User: The target is a RusA family crossover junction endodeoxyribonuclease from Streptomyces.

Target sequence: MGTSIDIQRLITDGGYRPCPSCPAVLRPTTTRCPHCRTTLPVASADATPQKKTTRPRLATVTEAALGSLQNLPERRLTFTVIGTPVTQGSVEVPAPGVVKYSRELREWRRQINAAAQKVCGTDWEPANCPLVMSAVFTLPRPKSAPKTRAVHAATKPDIDKLIRAVQDALSPADKKAFRVYTEDSRIVGYDIGPHKTYPTPLGTHDWALPEPGVTIAVTPAPSAALRQDIA

Starting nanobody, numbered sequentially: QVQLQESGGGLVQPGGSLRLSCAASGSILRYPKFGWYRQPPGKQREWVATIFNVDYTDYADSVKGRFAISRDNAKNTVYLQMNDLKPEDTAVYYCNARDFGEKSWGQGTQVTVSS

Folding the sequences together gives this model.
Amino acid sequence: MGTSIDIQRLITDGGYRPCPSCPAVLRPTTTRCPHCRTTLPVASADATPQKKTTRPRLATVTEAALGSLQNLPERRLTFTVIGTPVTQGSVEVPAPGVVKYSRELREWRRQINAAAQKVCGTDWEPANCPLVMSAVFTLPRPKSAPKTRAVHAATKPDIDKLIRAVQDALSPADKKAFRVYTEDSRIVGYDIGPHKTYPTPLGTHDWALPEPGVTIAVTPAPSAALRQDIA
Amino acid sequence: QVQLQESGGGLVQPGGSLRLSCAASGSILRYPKFGWYRQPPGKQREWVATIFNVDYTDYADSVKGRFAISRDNAKNTVYLQMNDLKPEDTAVYYCNARDFGEKSWGQGTQVTVSS
């Protein structure tokens, strides 16, 4: 693997040590693994404050950057947004050669961002670590859908475009705007969902809402474990 | 998991009011939604009301206009204000906290509306 070369150099040249419980490679002054939460012995009074040689930018990004997620129970941010979900890529063409995001998409992103900020508060430090996202979208039930039985929301809009709008809303391009995480590339995977459903009572998912909306969760990714579990 | 304890139940005449409380052992902001459910005598538990962590509320048709769910984040408590109580509202009332893949239930509080 290409990453094994970088890890070995951090250990041999940078004074890093492997976590005993996961494949993370940690600075010598780290006392708790940011990936698996294992408590580590730290070099005691002889720990060097010479951080310039023991803090490569890569290790700082992967180890220390939970931000305000670390202060939440279970390090989990979960919230619900009510409103009709809009796909990423909804655009208007007001003139030849001019394309912009639609008013509906811009407003939907603002609603998502505001709902997150209401739960996070104004002093939120964005997460800059690997993250996992969950999302269950409740879409308007089309008039053509059966009235008396549940059916899957197996029509437009596309699920990948729905989740993309959520991810962008929580790390907007405007750097002065509220953000849950520093950039959406921190999302390394999904846990629950993304799923599409119609509203209760005839939805197809336990997290279906009684009207259109989305429930979203963000958590730190699990530590990259040793491959003891590949059998 | 959060521990939940309901209180505020009791005996009340038809037309009366009660306010139920659901005290949580930790922050209620952690959970995207809380609900009240009730189990009438001899019946299955049924949904009554839900509040989301963005102040959206929803109610069963049988209680709309009479019941109001609310929350106080500073006290980590969810409330159910019950007005214009009817004999059919007699039940054990439970609060419930939900997150993805997680449910926590309180022990329940008895509400009896004597006809």

Expert: All structures and binding effects here are model predictions, so experiments might show something different.

User: Binder Leu29 in CDR1 grazes target Thr78 and Val119, and Val54 in CDR2 rests on target Thr80. Does Leu29→Gln + Val54→Trp gain affinity?

Expert: No, predicted affinity is about unchanged, so the start remains the running best. Gln29 makes no lasting contact. Trp54 hydrogen-bonds to target Glu211, but binder Tyr56 loses that bond, suggesting an even trade.

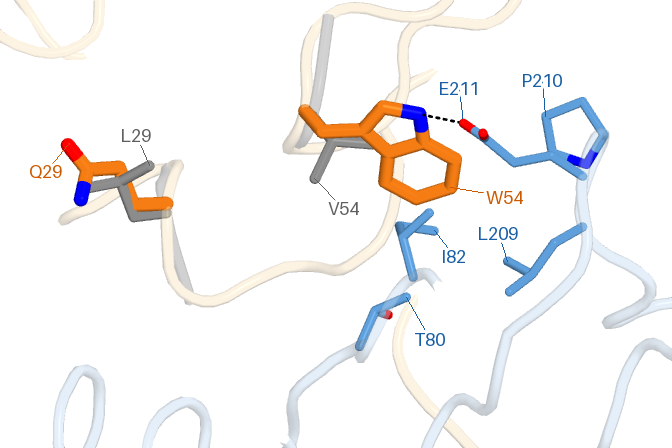
Leu29→Gln + Val54→Trp (old side chains gray and overlaid on the new pose, new ones orange), with target Thr80 and Glu211 in blue. The close-ups each come from a single predicted structure, whose polar contacts are dashed; some don't hold up in repeat predictions, and the text doesn't count them.

User: Binder Phe52 in CDR2 lies against target Thr80 and Leu209. Is Leu29→Phe + Phe52→Tyr an upgrade?

Expert: Yes, a predicted upgrade, and the new running best. Tyr52 keeps those contacts, Phe29 finds no stable partner, and binder Asn53 gains a hydrogen bond to target Thr80's backbone. That bond may help, though neither mutation can be credited alone.

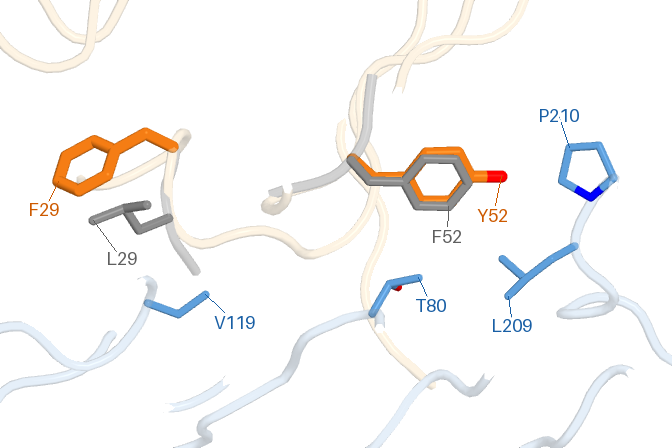
Leu29→Phe + Phe52→Tyr, with target Thr80, Val119 and Leu209.

User: Binder Lys33, Val54 and Asp58 touch target Trp207, Thr80 and Pro210, respectively. Phe100 in CDR3 nestles among target residues including Val136, Ile192 and Trp207. Up, down or flat: binding after Lys33→Met + Val54→Leu + Asp58→Ile + Phe100→Trp?

Expert: Far down in the prediction, with no reliable bound arrangement. Tryptophan may be too large for that hydrophobic patch, but the other mutations could contribute.

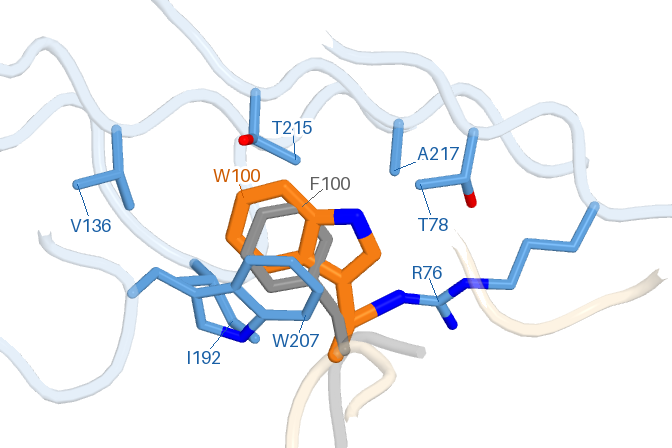
Phe100→Trp, with target Val136, Ile192 and Trp207.

User: Does Asp58→Tyr alone, in CDR2 beside target Pro210, make a better or worse binder?

Expert: A better one, as modelled, and it carries forward. Tyr58 keeps the Pro210 contact and takes over binder Tyr56's hydrogen bond to target Glu211, while binder Arg30 gains a salt bridge to target Glu74. Removing a negative charge near Glu211 plausibly helps.

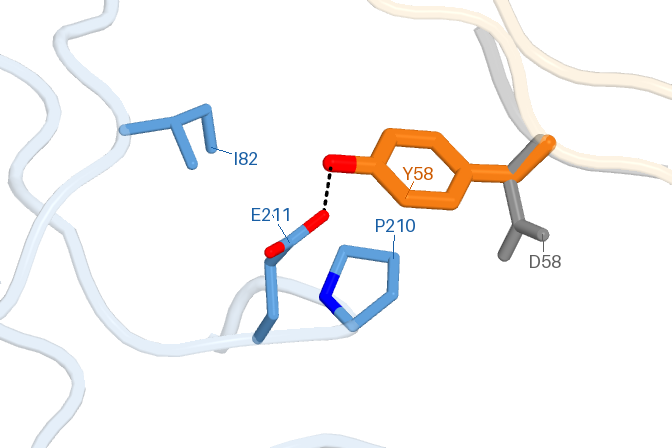
Asp58→Tyr, with the old binder overlaid on the new pose, and target Pro210 and Glu211.

User: Binder Tyr56 now touches target Ile82. Asp99 in CDR3 salt-bridges to target Arg76 and hydrogen-bonds to target Thr78. Does Tyr56→Trp + Asp99→Ile make the binder stickier?

Expert: No, it is predicted to be far less sticky, and its placement is uncertain. Isoleucine cannot make either polar interaction, a likely cost, although Trp56 may also hurt.

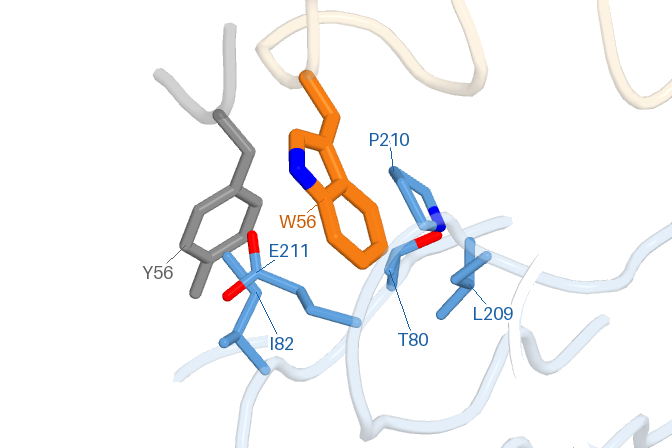
Tyr56→Trp, with target Ile82, Pro210 and Glu211.

User: Is Tyr56→Leu, at that contact with target Ile82, a gain-of-affinity mutation?

Expert: No, it reduces computed affinity. Leu56 still reaches Ile82, but binder Arg30 leaves target Pro73 and binder Asp99 loses its bond to target Thr78. The aromatic ring may help position the whole binder.

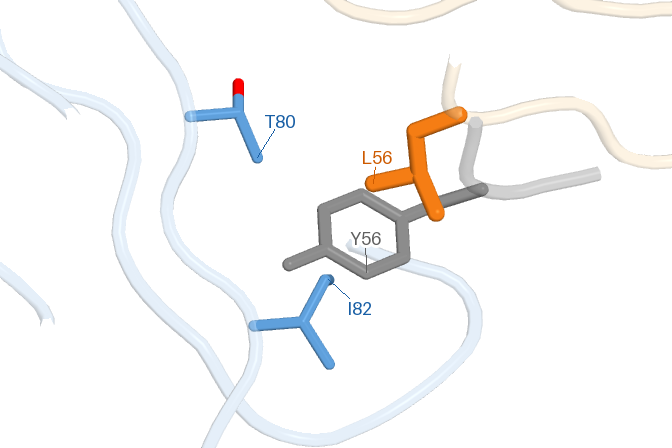
Tyr56→Leu, with target Thr80 and Ile82.

User: Binder Pro32 in CDR1 sits against target Thr78 and Trp207. Is Pro32→Lys an upgrade over the running best?

Expert: No, a large predicted downgrade, with no convincing complex. A long, charged side chain probably fits poorly here, and proline may also hold the loop in shape.

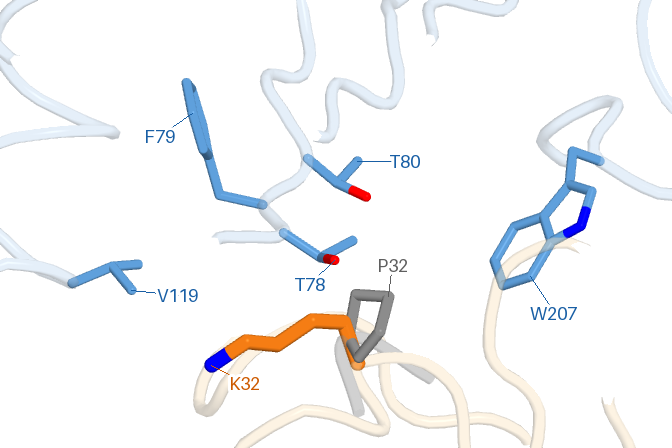
Pro32→Lys, with target Thr78 and Trp207.

User: Binder Arg30 contacts target Pro73 and Glu74, near the like-charged Arg76, and binder Gly101 skims target Ile192 and Trp207. Up, down or flat after Arg30→Asn + Tyr58→His + Asp99→Ala + Gly101→Gln?

Expert: Down, by prediction. Asn30 hydrogen-bonds to the target backbone at Arg76 and Thr78, and Gln101 to target Asp191. However, the salt bridges to target Glu74 and Arg76 disappear, along with the bond to Glu211. Those losses seem to outweigh the gains.

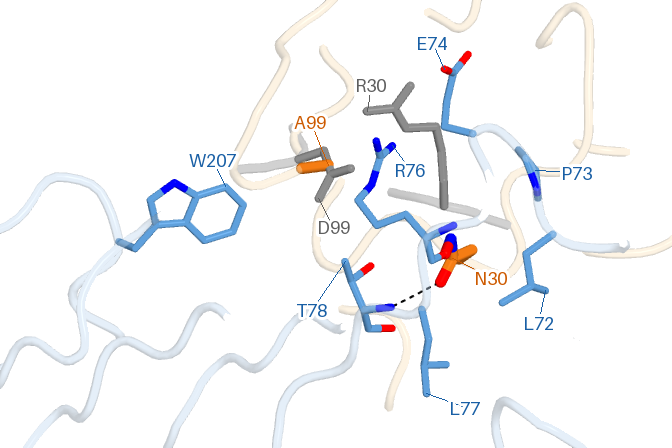
Arg30→Asn + Asp99→Ala, with target Glu74, Arg76 and Thr78.

User: Returning to the contacts with target Ile82 and the hydrophobic patch, does Tyr56→Trp + Phe100→Pro make a better or worse binder?

Expert: A far worse one in the model, which cannot place it confidently. Proline probably leaves the patch underfilled and constrains CDR3, though its effect cannot be separated from Trp56's.

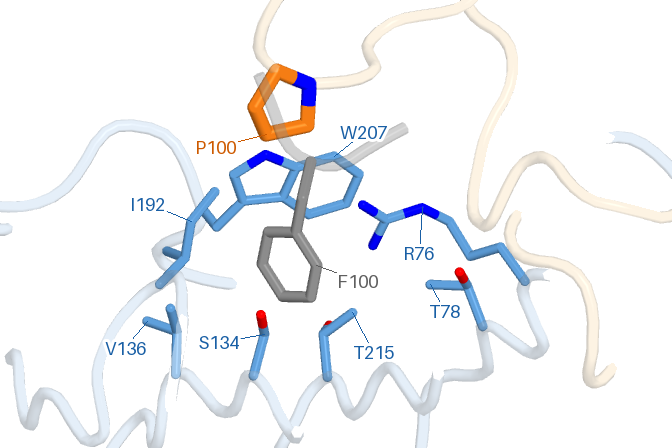
Phe100→Pro overlaid on the earlier pose, with target Val136, Ile192 and Trp207.

User: Binder Lys33 in CDR1 leans on target Trp207. Does Lys33→His make the binder stickier?

Expert: No, much less sticky is the prediction. His33 keeps that contact and hydrogen-bonds to target Thr80, but binder Pro32 loses Trp207, and binder Arg98 trades its salt bridge with target Asp206 for a backbone hydrogen bond. Positive charge near Asp206 may matter more than an added bond.

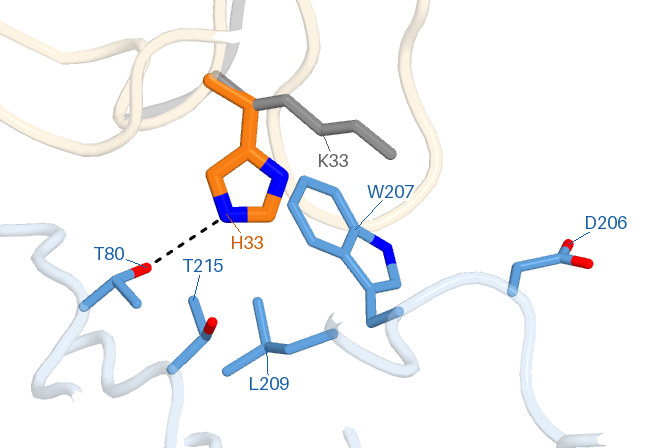
Lys33→His, with target Thr80, Asp206 and Trp207.

User: Binder Asp99 pairs with target Arg76, and Phe100 covers the hydrophobic patch. Does Asp99→Ser + Phe100→Val gain affinity?

Expert: No, predicted affinity falls sharply, and no dependable pose emerges. Losing both charge and aromatic bulk probably weakens neighboring anchors.

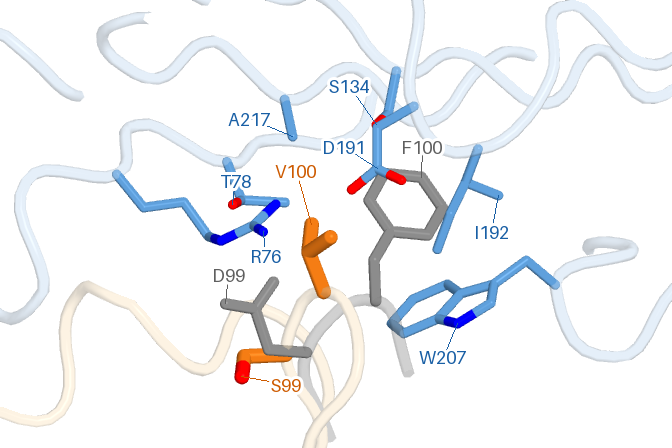
Asp99→Ser + Phe100→Val overlaid on the earlier pose, with target Arg76, Ile192 and Trp207.

User: Binder Phe29 now touches target Leu72, Leu77 and Val119, and Asp55 in CDR2 salt-bridges to target Lys118. Is Phe29→Met + Asp55→Tyr + Tyr56→Glu + Asp99→Leu an upgrade?

Expert: No, a steep computed downgrade, without a trustworthy structure. Removing the acidic partners of target Lys118 and Arg76 is a likely cause, and Glu56 might repel target Glu211.

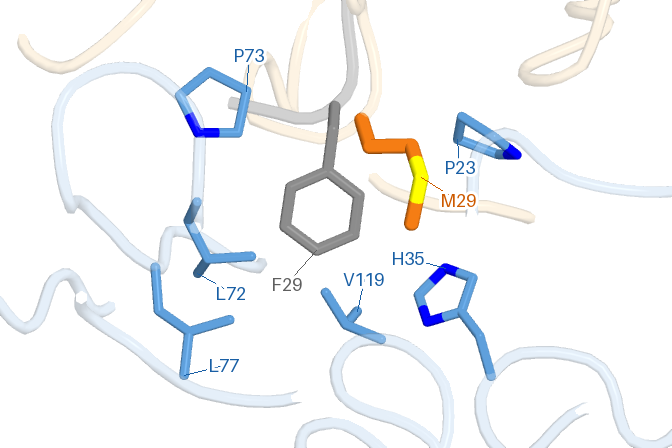
Phe29→Met overlaid on the earlier pose, with target Leu72, Leu77 and Val119.

User: Binder Arg98 in CDR3 salt-bridges to target Asp206 and, like binder Lys33, touches target Trp207. Binder Tyr58 bonds to target Glu211. Up, down or flat after Phe29→Leu + Lys33→Arg + Tyr58→Pro + Arg98→Ser?

Expert: Up in the prediction, making this mutant the running best. Arg33 keeps the Trp207 contact, takes over the Asp206 salt bridge and hydrogen-bonds to that residue's backbone. Pro58 rests on target Pro210, and binder Tyr56 regains its bond to Glu211. Leu29 has no consistent contact, and Ser98 only brushes Trp207. Arg33 may drive the gain, but no mutant isolates it.

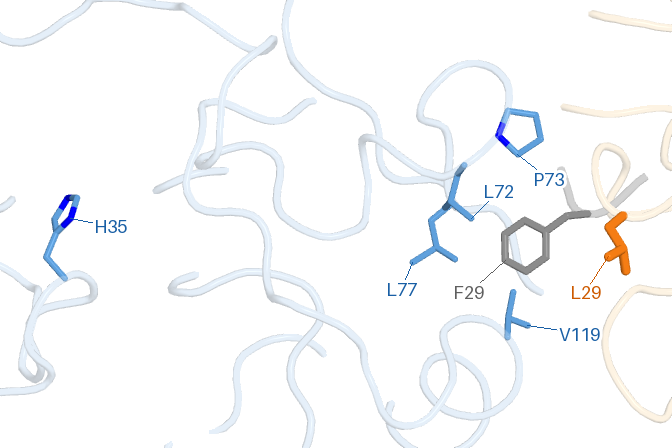
Phe29→Leu, with target Leu72, Leu77 and Val119.

User: Binder Phe100 still spans target Thr78, Ser134, Val136, Ile192, Trp207, Thr215 and Ala217. Does Phe100→Ile make a better or worse binder?

Expert: A worse one, as computed. Ile100 gains a backbone hydrogen bond with target Arg76 but no longer reaches Thr78, Val136 or Ala217. Hydrophobicity alone seems insufficient without the ring's shape and reach.

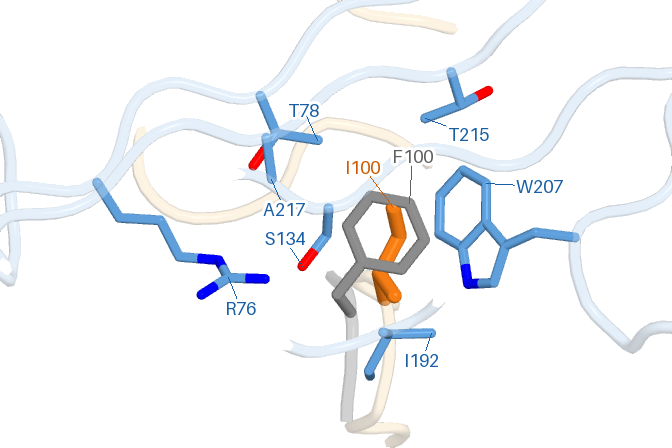
Phe100→Ile, with target Arg76, Ile192 and Trp207.

User: Binder Arg30 lies against target Pro73 and Glu74, and binder Arg33 holds target Asp206 and Trp207. Does Arg30→Leu + Arg33→Asn make the binder stickier?

Expert: No, it is expected to be far less sticky, with no clear binding mode. Both mutations remove positive charge beside acidic target residues, and with binder Arg98 already gone, Asp206 may be left poorly paired.

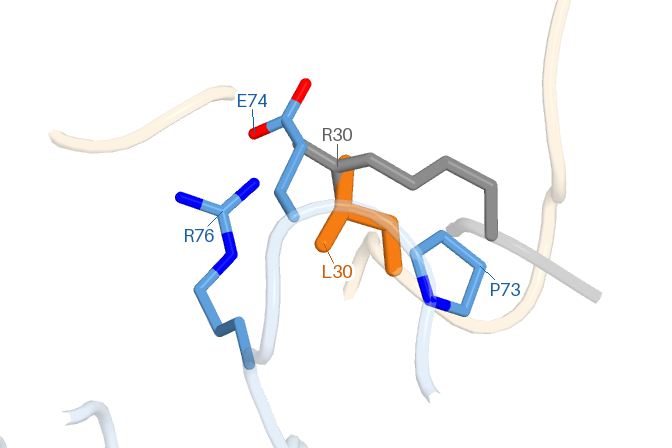
Arg30→Leu, with target Pro73, Glu74 and Arg76.

User: Which design is best overall, and what does this target want?

Expert: The best carries Lys33→Arg + Phe52→Tyr + Asp58→Pro + Arg98→Ser. It is predicted to bind far better than the start, with moderate confidence in its interface.

Final sequence: QVQLQESGGGLVQPGGSLRLSCAASGSILRYPRFGWYRQPPGKQREWVATIYNVDYTPYADSVKGRFAISRDNAKNTVYLQMNDLKPEDTAVYYCNASDFGEKSWGQGTQVTVSS

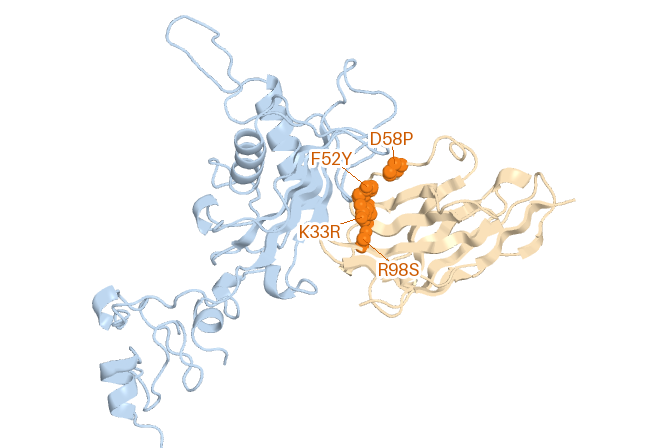
The final complex, with the target pale blue, the binder pale orange and side chains differing from the start as orange spheres.

The predictions favor phenylalanine at binder position 100, on the patch around target Val136, Ile192 and Trp207, and compact proline at 32 against target Thr78. Around these, they favor complementary charges: binder Arg33 with target Asp206, binder Asp99 with target Arg76, binder Asp55 with target Lys118, and binder Arg30 near target Glu74. Support for these pairings comes mostly from combined mutations.

In CDR2, the favored design places Tyr52 on target Thr80 and Leu209, Tyr56 on target Ile82 and Glu211, and an uncharged residue at 58 beside target Pro210. Binder position 29 looks more forgiving.

The predictions argue against resizing binder Phe100, putting lysine at 32, histidine at 33 or leucine at 56, and giving up a salt bridge unless another residue takes it over.